User: What chemical problem does this site on a bacterial nucleotidyltransferase domain protein pose for a nanobody?

Advisor: It mixes greasy helical side chains with acidic and basic ones, so a binder must cover the nonpolar surface without stranding charges. Every structure here is computed, and each verdict on binding is a prediction from the modelled interface, not a measurement.

User: Here are the sequences, each numbered sequentially, without an antibody scheme.

Target: MPINEEILKIKDIILNSVDCERIYLFGSYAYGTPTADSDYDFYVVLKDDFPEKPIIAMEMINRSLMNFNTRMPIDVLANYKNRFEYRSSQPTIERKINKEGILLYG

Starting nanobody: QVQLVESGGGLVQPGGSLRLSCAASRSIDGVLLIGWYRQAPGKERESVASHVIGDPSRYADSVKGRFTISRDNAKNTVYLQMNSLKPEDTAVYYCTTWDSGDLRFSWGQGTQVTVSS

This is the structural model for those sequences.
């Protein structure tokens, strides 16, 4: 699926909000056939020394995205690099993201 | 999908108090983050208060000592107690939650607070 201008703008907002290692696009815009009702789904791999819990990082990003004008819902997940790598070795959403997600940054 | 409905807003004089409520459509026992945001006319939406289970509550500098976030799990309700209100607190106030089961933030429709003489 071609990466559109909105996705690239959201990626830049995320980069300006938190110090991170990688940003993945996942879900229907990465793997499938997006519809008018599809969400944008992002996974943010935080640096292991990121000073806040992942849920706080997600809240920081969510605040920054609230002023971005789009009709598409934006979902953001985050975790530390070491936890992302561990979960990628297990049958988790992170494994699918690591194997099939579109790397937007990192 | 949890639905959130804010209430308790209104017109109040400077120095007054209001308590905002945010009723959830289902149990909030599993909600890891609760928060309040506000948006004043012509301004960006900003965080006012938040609380993550196990952590101290966080507040914007402009409201510290005046606002208190809390929750009542038995009533499935999140609160914002606002004291010593100032005209610059005038905004639409939004409740938000994050639940590990939904893996997304939920938002309410907002409640208007107007602080004016």
């Amino acid at each position: 699926m071609p990466i559109n201008e909105e996705i690239l703008k959201i990626k830049d907002i995320i980069l300006n909000s938190v110090d991170c290692e990688r940003i993945y696009l996942f879900g229907s815009y990465a793997y499938g056939t997006p519809t008018a009702d599809s969400d944008y789904d992002f996974y943010v791999v935080l640096k292991d020394d990121f000073p806040e819990k992942p849920i706080i990082a997600m809240e920081m990003i969510n605040r920054s995205l609230m002023n971005f004008n789009t009709r598409m819902p934006i979902d953001v997940l985050a975790n530390y690099k070491n936890r992302f790598e561990y979960r990628s070795s297990q049958p988790t959403i992170e494994r699918k993201i690591n194997k099939e997600g579109i790397l937007l940054y990192g | 999908q949890v639905q959130l409905v804010e209430s308790g807003g209104g017109l109040v004089q400077p120095g007054g108090s209001l308590r905002l409520s945010c009723a959830a459509s289902r149990s909030i026992d599993g909600v890891l983050l609760i928060g309040w945001y506000r948006q004043a006319p012509g301004k960006e939406r900003e965080s006012v208060a938040s609380h993550v289970i196990g952590d101290p509550s966080r507040y914007a500098d402009s409201v510290k000592g005046r606002f208190t976030i809390s929750r009542d799990n038995a009533k499935n309700t999140v609160y914002l107690q606002m004291n010593s209100l100032k005209p610059e607190d005038t905004a639409v106030y939004y409740c938000t939650t994050w639940d590990s089961g939904d893996l997304r933030f939920s938002w309410g429709q907002g409640t208007q607070v107007t602080v004016s003489s």

Replacements are always in the binder. The first round makes R58S, L103F and F105N. R58 pairs with target E52, L103 grazes target L77, and F105 rests on target M58, E59 and N62.

Advisor: The variant scores far below the start and has no reliable pose. Losing both a salt bridge and an aromatic contact plausibly explains this.

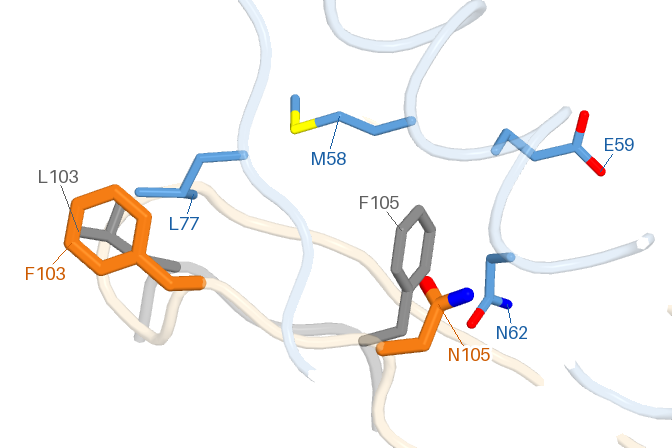
L103F and F105N on the earlier pose near target M58, E59, N62 and L77, with old side chains gray, new ones orange and the target blue. Each close-up shows one of several predicted models, with close polar atoms joined by dashes; the text counts only contacts that most of the models share.

User: What about I34Y and S100E? Neither original residue steadily touches the target.

Advisor: This is expected to be a stronger binder, and it becomes the current lead. Neither new residue makes steady contact, and binder S47 leaves target R63, so the contacts don't explain the gain.

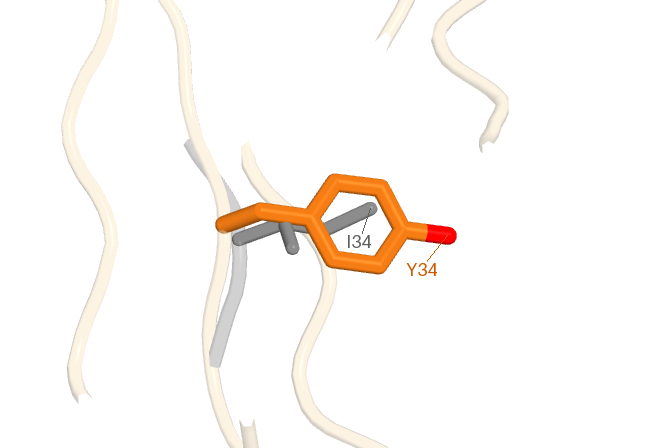
I34Y, with no target residue close enough to draw.

User: Next come L32W, I53F and W98F. L32 brushes target I55, I53 brushes target K53, and W98 lies against target I55 and M58.

Advisor: The result scores far below the current lead, with no dependable placement. A smaller ring at 98 may cover the greasy patch poorly, or the two enlarged residues may crowd it.

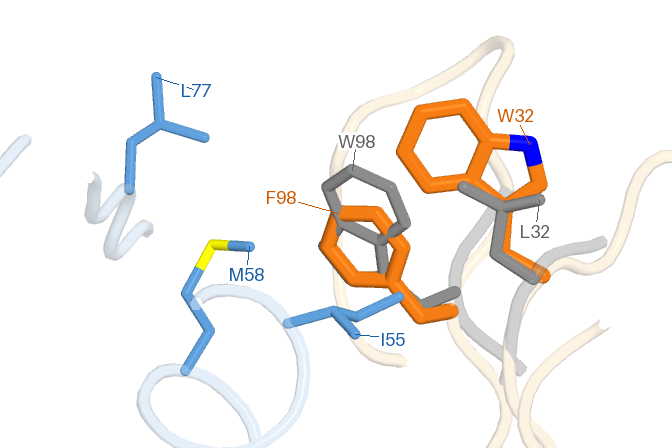
W98F and L32W near target I55, M58 and L77.

User: And L33S with F105A? L33 contacts target I55 and E59, beside F105 on the same helix.

Advisor: It is expected to be a much weaker binder, and its position is uncertain. Both replacements remove nonpolar surface that probably anchors the nanobody.

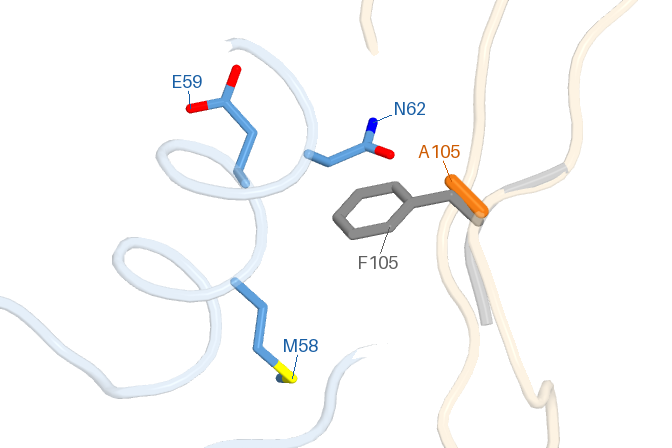
F105A on the earlier pose, by target M58, E59 and N62.

User: Take V52Q, D55G and R104W. V52 touches target I55 and I56, D55 pairs with target K53, and R104 with target D39 and D75.

Advisor: Together they score far below the current lead, without a convincing pose. The salt-bridging groups vanish and a polar amide faces two isoleucines, either of which could hurt.

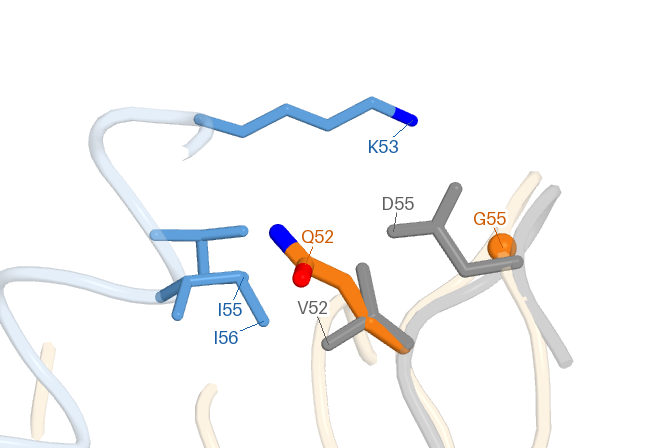
V52Q and D55G on the earlier pose, near target K53, I55 and I56.

User: How about V52T, I53L and L103T? V52 sits on those isoleucines, while the others skim target K53 and L77 respectively.

Advisor: Expect a much weaker binder, with no trustworthy pose. The threonines may put hydroxyls against greasy surfaces that cannot hydrogen-bond to them.

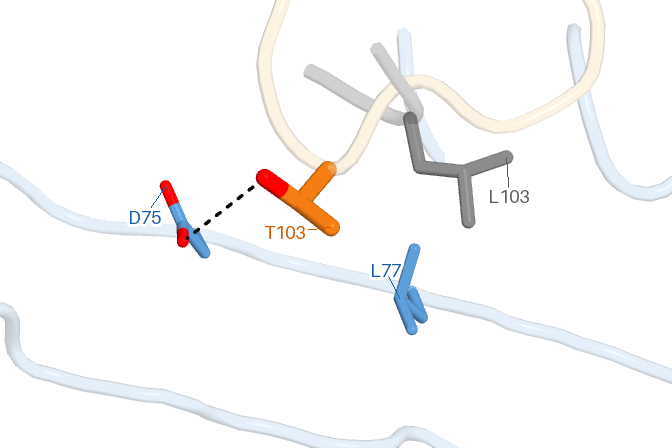
L103T beside target D75 and L77.

User: Now V52A, I53R and R104K, at the positions facing the target's isoleucines, K53 and two aspartates.

Advisor: This scores above the current lead and replaces it. A52 touches only target I56, R53 makes a backbone hydrogen bond with target K53, and K104 keeps both salt bridges. Binder S47 also regains target R63. A small residue at 52 may let the loop settle, but no replacement can be credited alone.

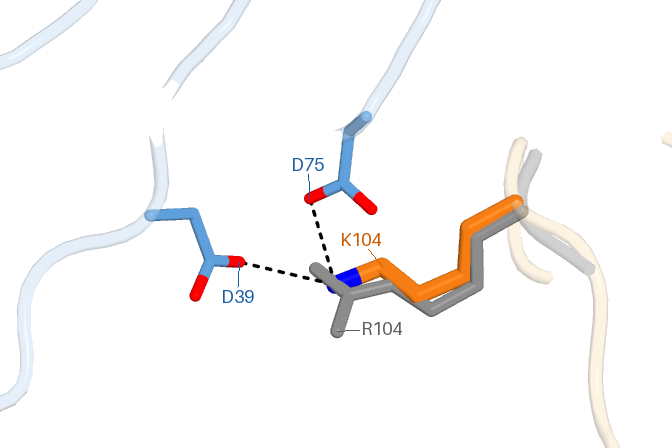
R104K with target D39 and D75.

User: What of S50E, K104M and F105M? S50 hydrogen-bonds to target E59, K104 pairs with the aspartates, and F105 lies on the helix.

Advisor: The variant is expected to be a far weaker binder and has no clear pose. Glutamate would probably repel target E59, while methionines supply neither the charge nor the ring.

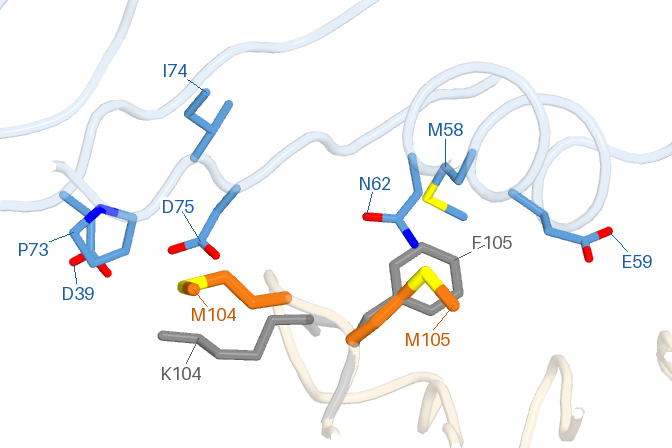
F105M and K104M on the earlier pose, near target D39, M58, E59, N62 and D75.

User: Consider D55N, L103I and F105W. The old residues pair with target K53, graze L77 and cover the helix around M58, respectively.

Advisor: It scores far below the current lead. The pose shifts: N55 meets target I56, I103 meets target L77, and W105 leaves target E59, adding hydrogen bonds to target D75 and V76. Binder Y37, E44 and R45 lose contacts with target R63 and N67, and binder R58 nears the like-charged R63. The new contacts seem not to repay that disruption.

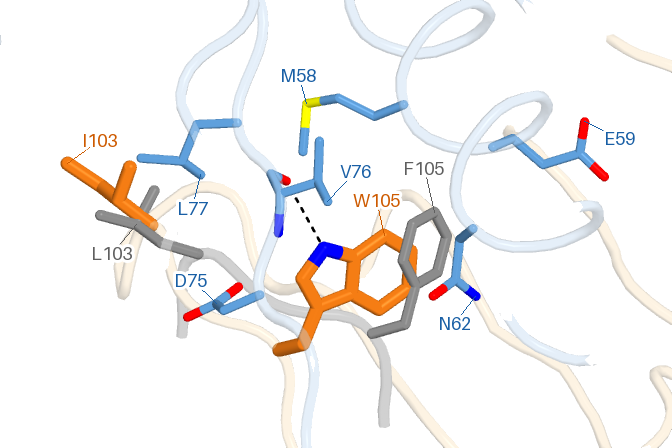
F105W and L103I among target M58, N62, D75, V76 and L77.

User: Then L32Y, A52Q and R53H? L32 touches target I55, A52 touches target I56, and R53 has its backbone bond to target K53.

Advisor: A much weaker binder is expected, with no settled placement. Both variants carrying Q52 fare badly, suggesting that it is too long or polar here.

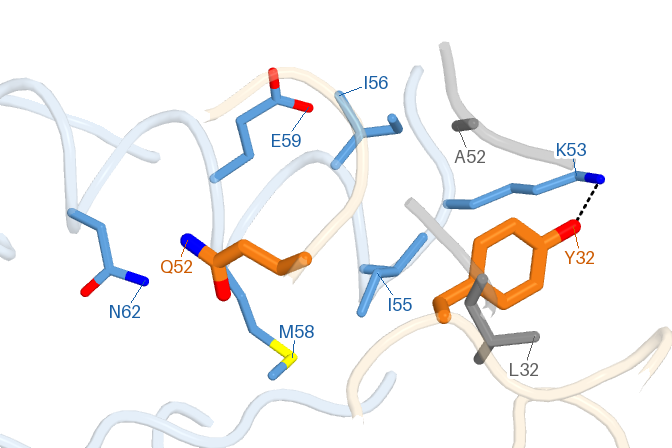
L32Y and A52Q near target K53, I55, I56 and E59.

User: Next are S50E, R53I and F105Y. S50 bonds to target E59, R53 to target K53, and F105 covers the helix.

Advisor: This scores far below the current lead, and the pose is unreliable. Isoleucine at 53 served in earlier leads, so suspicion falls more on the added acid and the ring's hydroxyl.

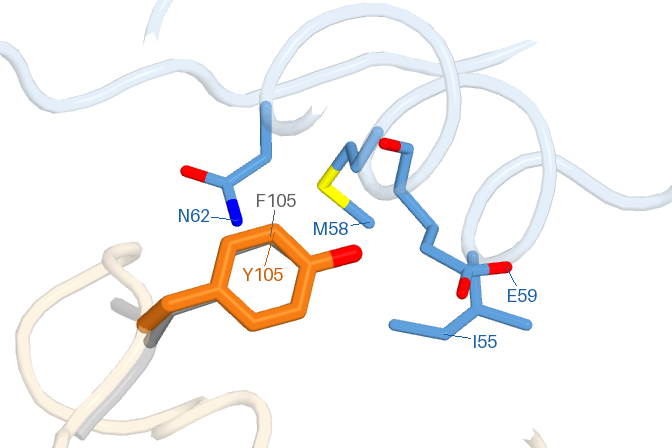
F105Y on the earlier pose, by target I55, M58, E59 and N62.

User: What about S50H, R53D and L103W, where the old residues bond to target E59 and K53 and skim L77?

Advisor: It is expected to be a weaker binder. H50 touches target E59 without the hydrogen bond, a possible cost, and binder S47 loses target R63. W103 rests on target L77. D53 keeps the backbone bond, which apparently doesn't need arginine.

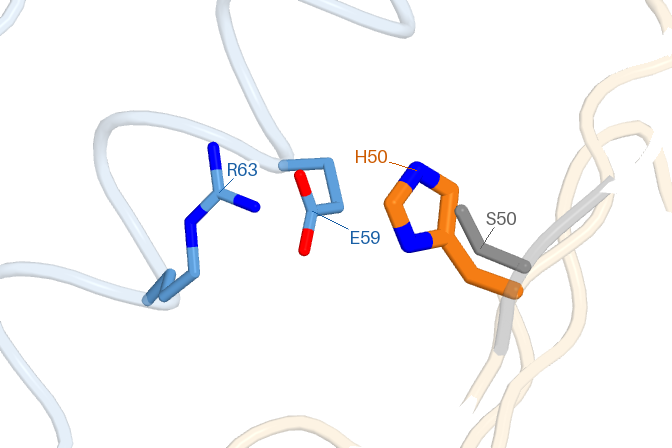
S50H beside target E59 and R63.

User: And L33F with F105Y? L33 lies on target I55 and E59, and F105 on target M58, E59 and N62.

Advisor: The pair scores far below the current lead. F33 keeps leucine's partners. Y105 hydrogen-bonds to the backbone of target E59 and touches N62 but leaves M58, while binder W107 loses target M66. Trading nonpolar packing for a hydrogen bond looks costly.

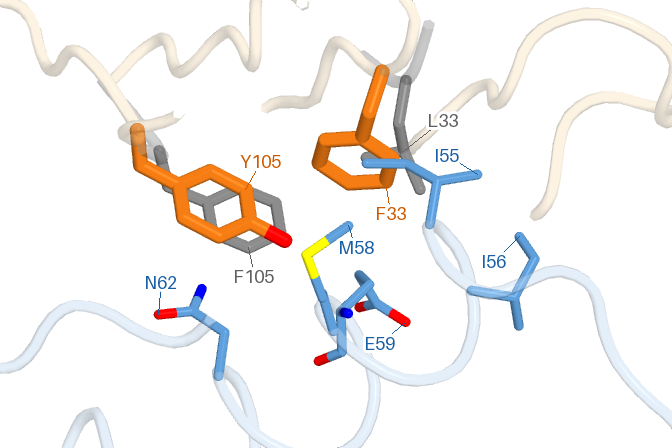
F105Y and L33F against target I55, M58, E59 and N62.

User: How do D55S and F105P fare, replacing target K53's salt-bridge partner and the ring on the helix?

Advisor: They give what is expected to be a much weaker binder, lacking a credible pose. Serine has no charge, and proline removes the ring and may distort CDR3.

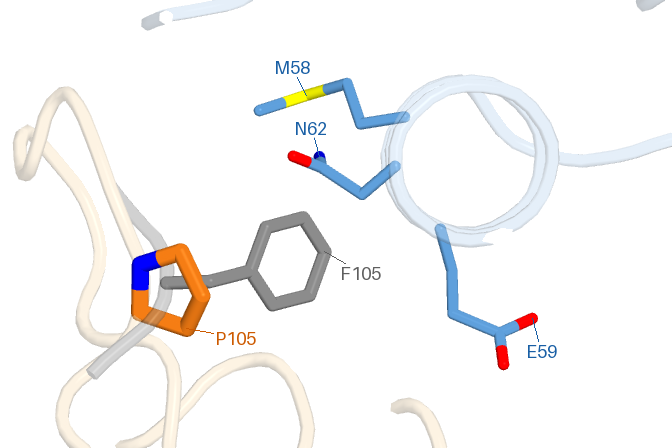
F105P near target M58, E59 and N62.

User: Now G54T, R58Y and W98Q. G54 grazes target K53, R58 pairs with target E52, and W98 covers target I55 and M58.

Advisor: The variant scores far below the current lead and cannot be placed reliably. Glutamine is probably a poor cover for that greasy patch, and a salt bridge goes too.

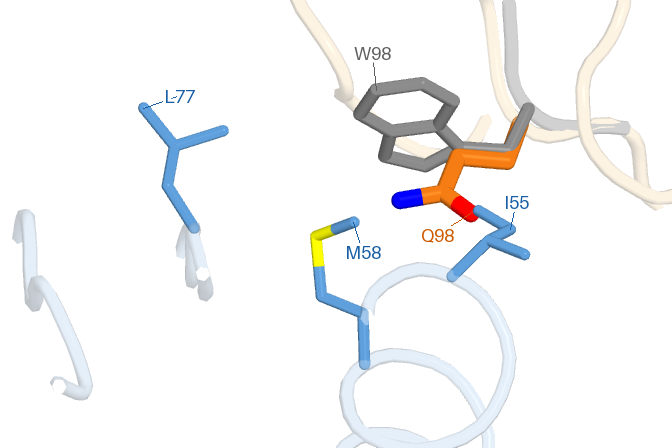
W98Q on the earlier pose, near target I55, M58 and L77.

User: What about L33Y, S50K and F105Y? All three originals contact target E59.

Advisor: Again a far weaker binder is expected, with an uncertain pose. Lysine could in principle pair with E59, but three larger side chains may overcrowd it.

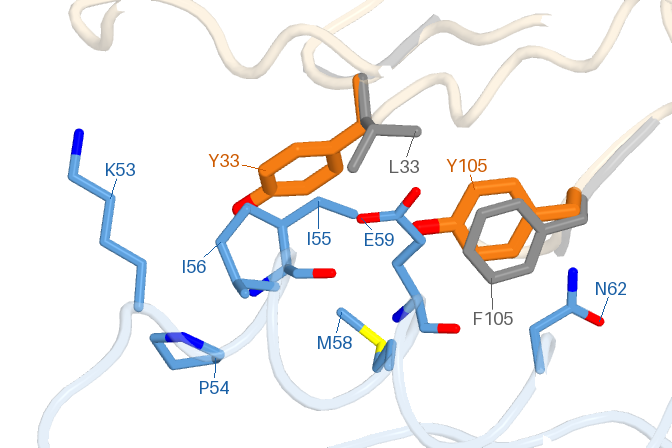
L33Y and F105Y on the earlier pose, near target I55, M58, E59 and N62.

User: Take L32R, D55G and R58K. L32 touches target I55, while D55 and R58 pair with target K53 and E52.

Advisor: It scores about level with the current lead, which stays. In a different pose, R32 keeps target I55 and gains a salt bridge to target E59. G55 has no steady contact, and K58 touches target N67 near the like-charged R63. The new bridge may offset the lost ones.

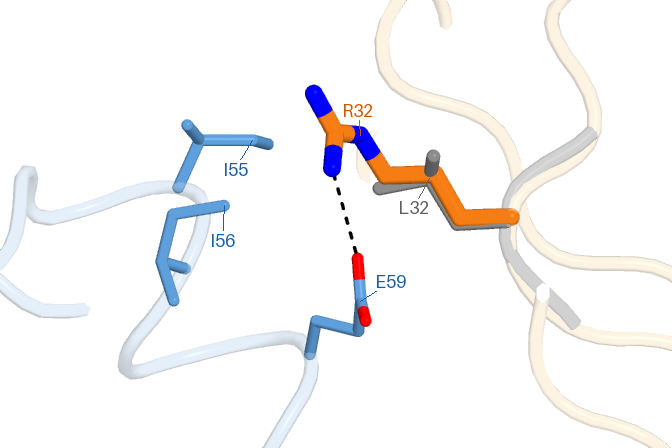
L32R near target I55, I56 and E59, with the old binder laid onto the new pose.

User: And I28L, P56T and L103M? I28 and P56 make no steady contact, and L103 only skims target L77.

Advisor: This is expected to be a stronger binder and becomes the current lead. L28 and T56 make no steady contact, while M103 settles against target L77. Its flexible chain may fit better, though the other replacements could contribute.

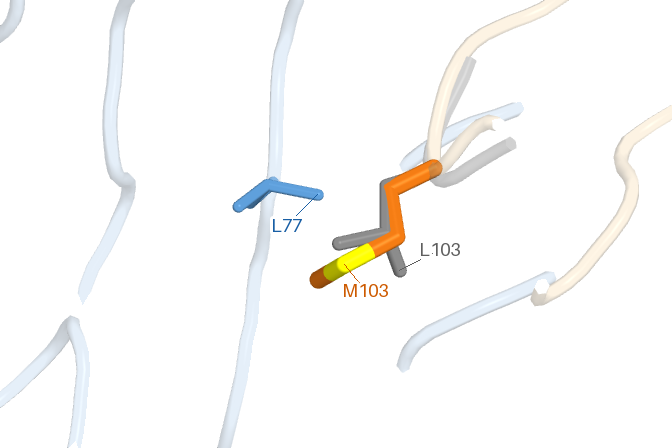
L103M beside target L77.

User: Which design is best overall, and what does this target want?

Advisor: That last one, carrying I28L, I34Y, V52A, I53R, P56T, S100E, L103M and R104K. It scores far above the start, with moderate confidence in its predicted interface.

Final nanobody: QVQLVESGGGLVQPGGSLRLSCAASRSLDGVLLYGWYRQAPGKERESVASHARGDTSRYADSVKGRFTISRDNAKNTVYLQMNSLKPEDTAVYYCTTWDEGDMKFSWGQGTQVTVSS

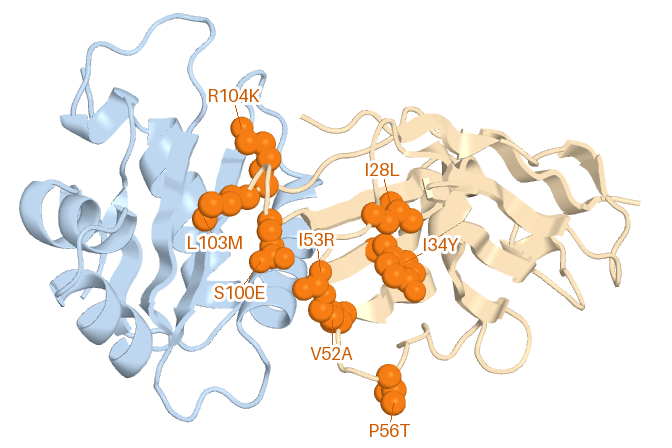
The final complex, with the target pale blue, the binder pale orange and side chains differing from the start as orange spheres.

The predictions favor a nonpolar core of binder L32, L33, W98 and F105 over target I55, M58 and their helical neighbours, with framework Y37, R45 and W107 on target M66. Around it they favor a small hydroxyl at binder 50 for target E59, a small nonpolar residue at 52 for target I56, and methionine at 103 for target L77. Positive charges suit binder 104, facing target D39 and D75, and binder 58, facing target E52.

They disfavor replacing F105 or W98, enlarging S50, putting polar groups at 52 and neutralizing 104. Since replacements always come in groups, these preferences are inferences rather than isolated effects.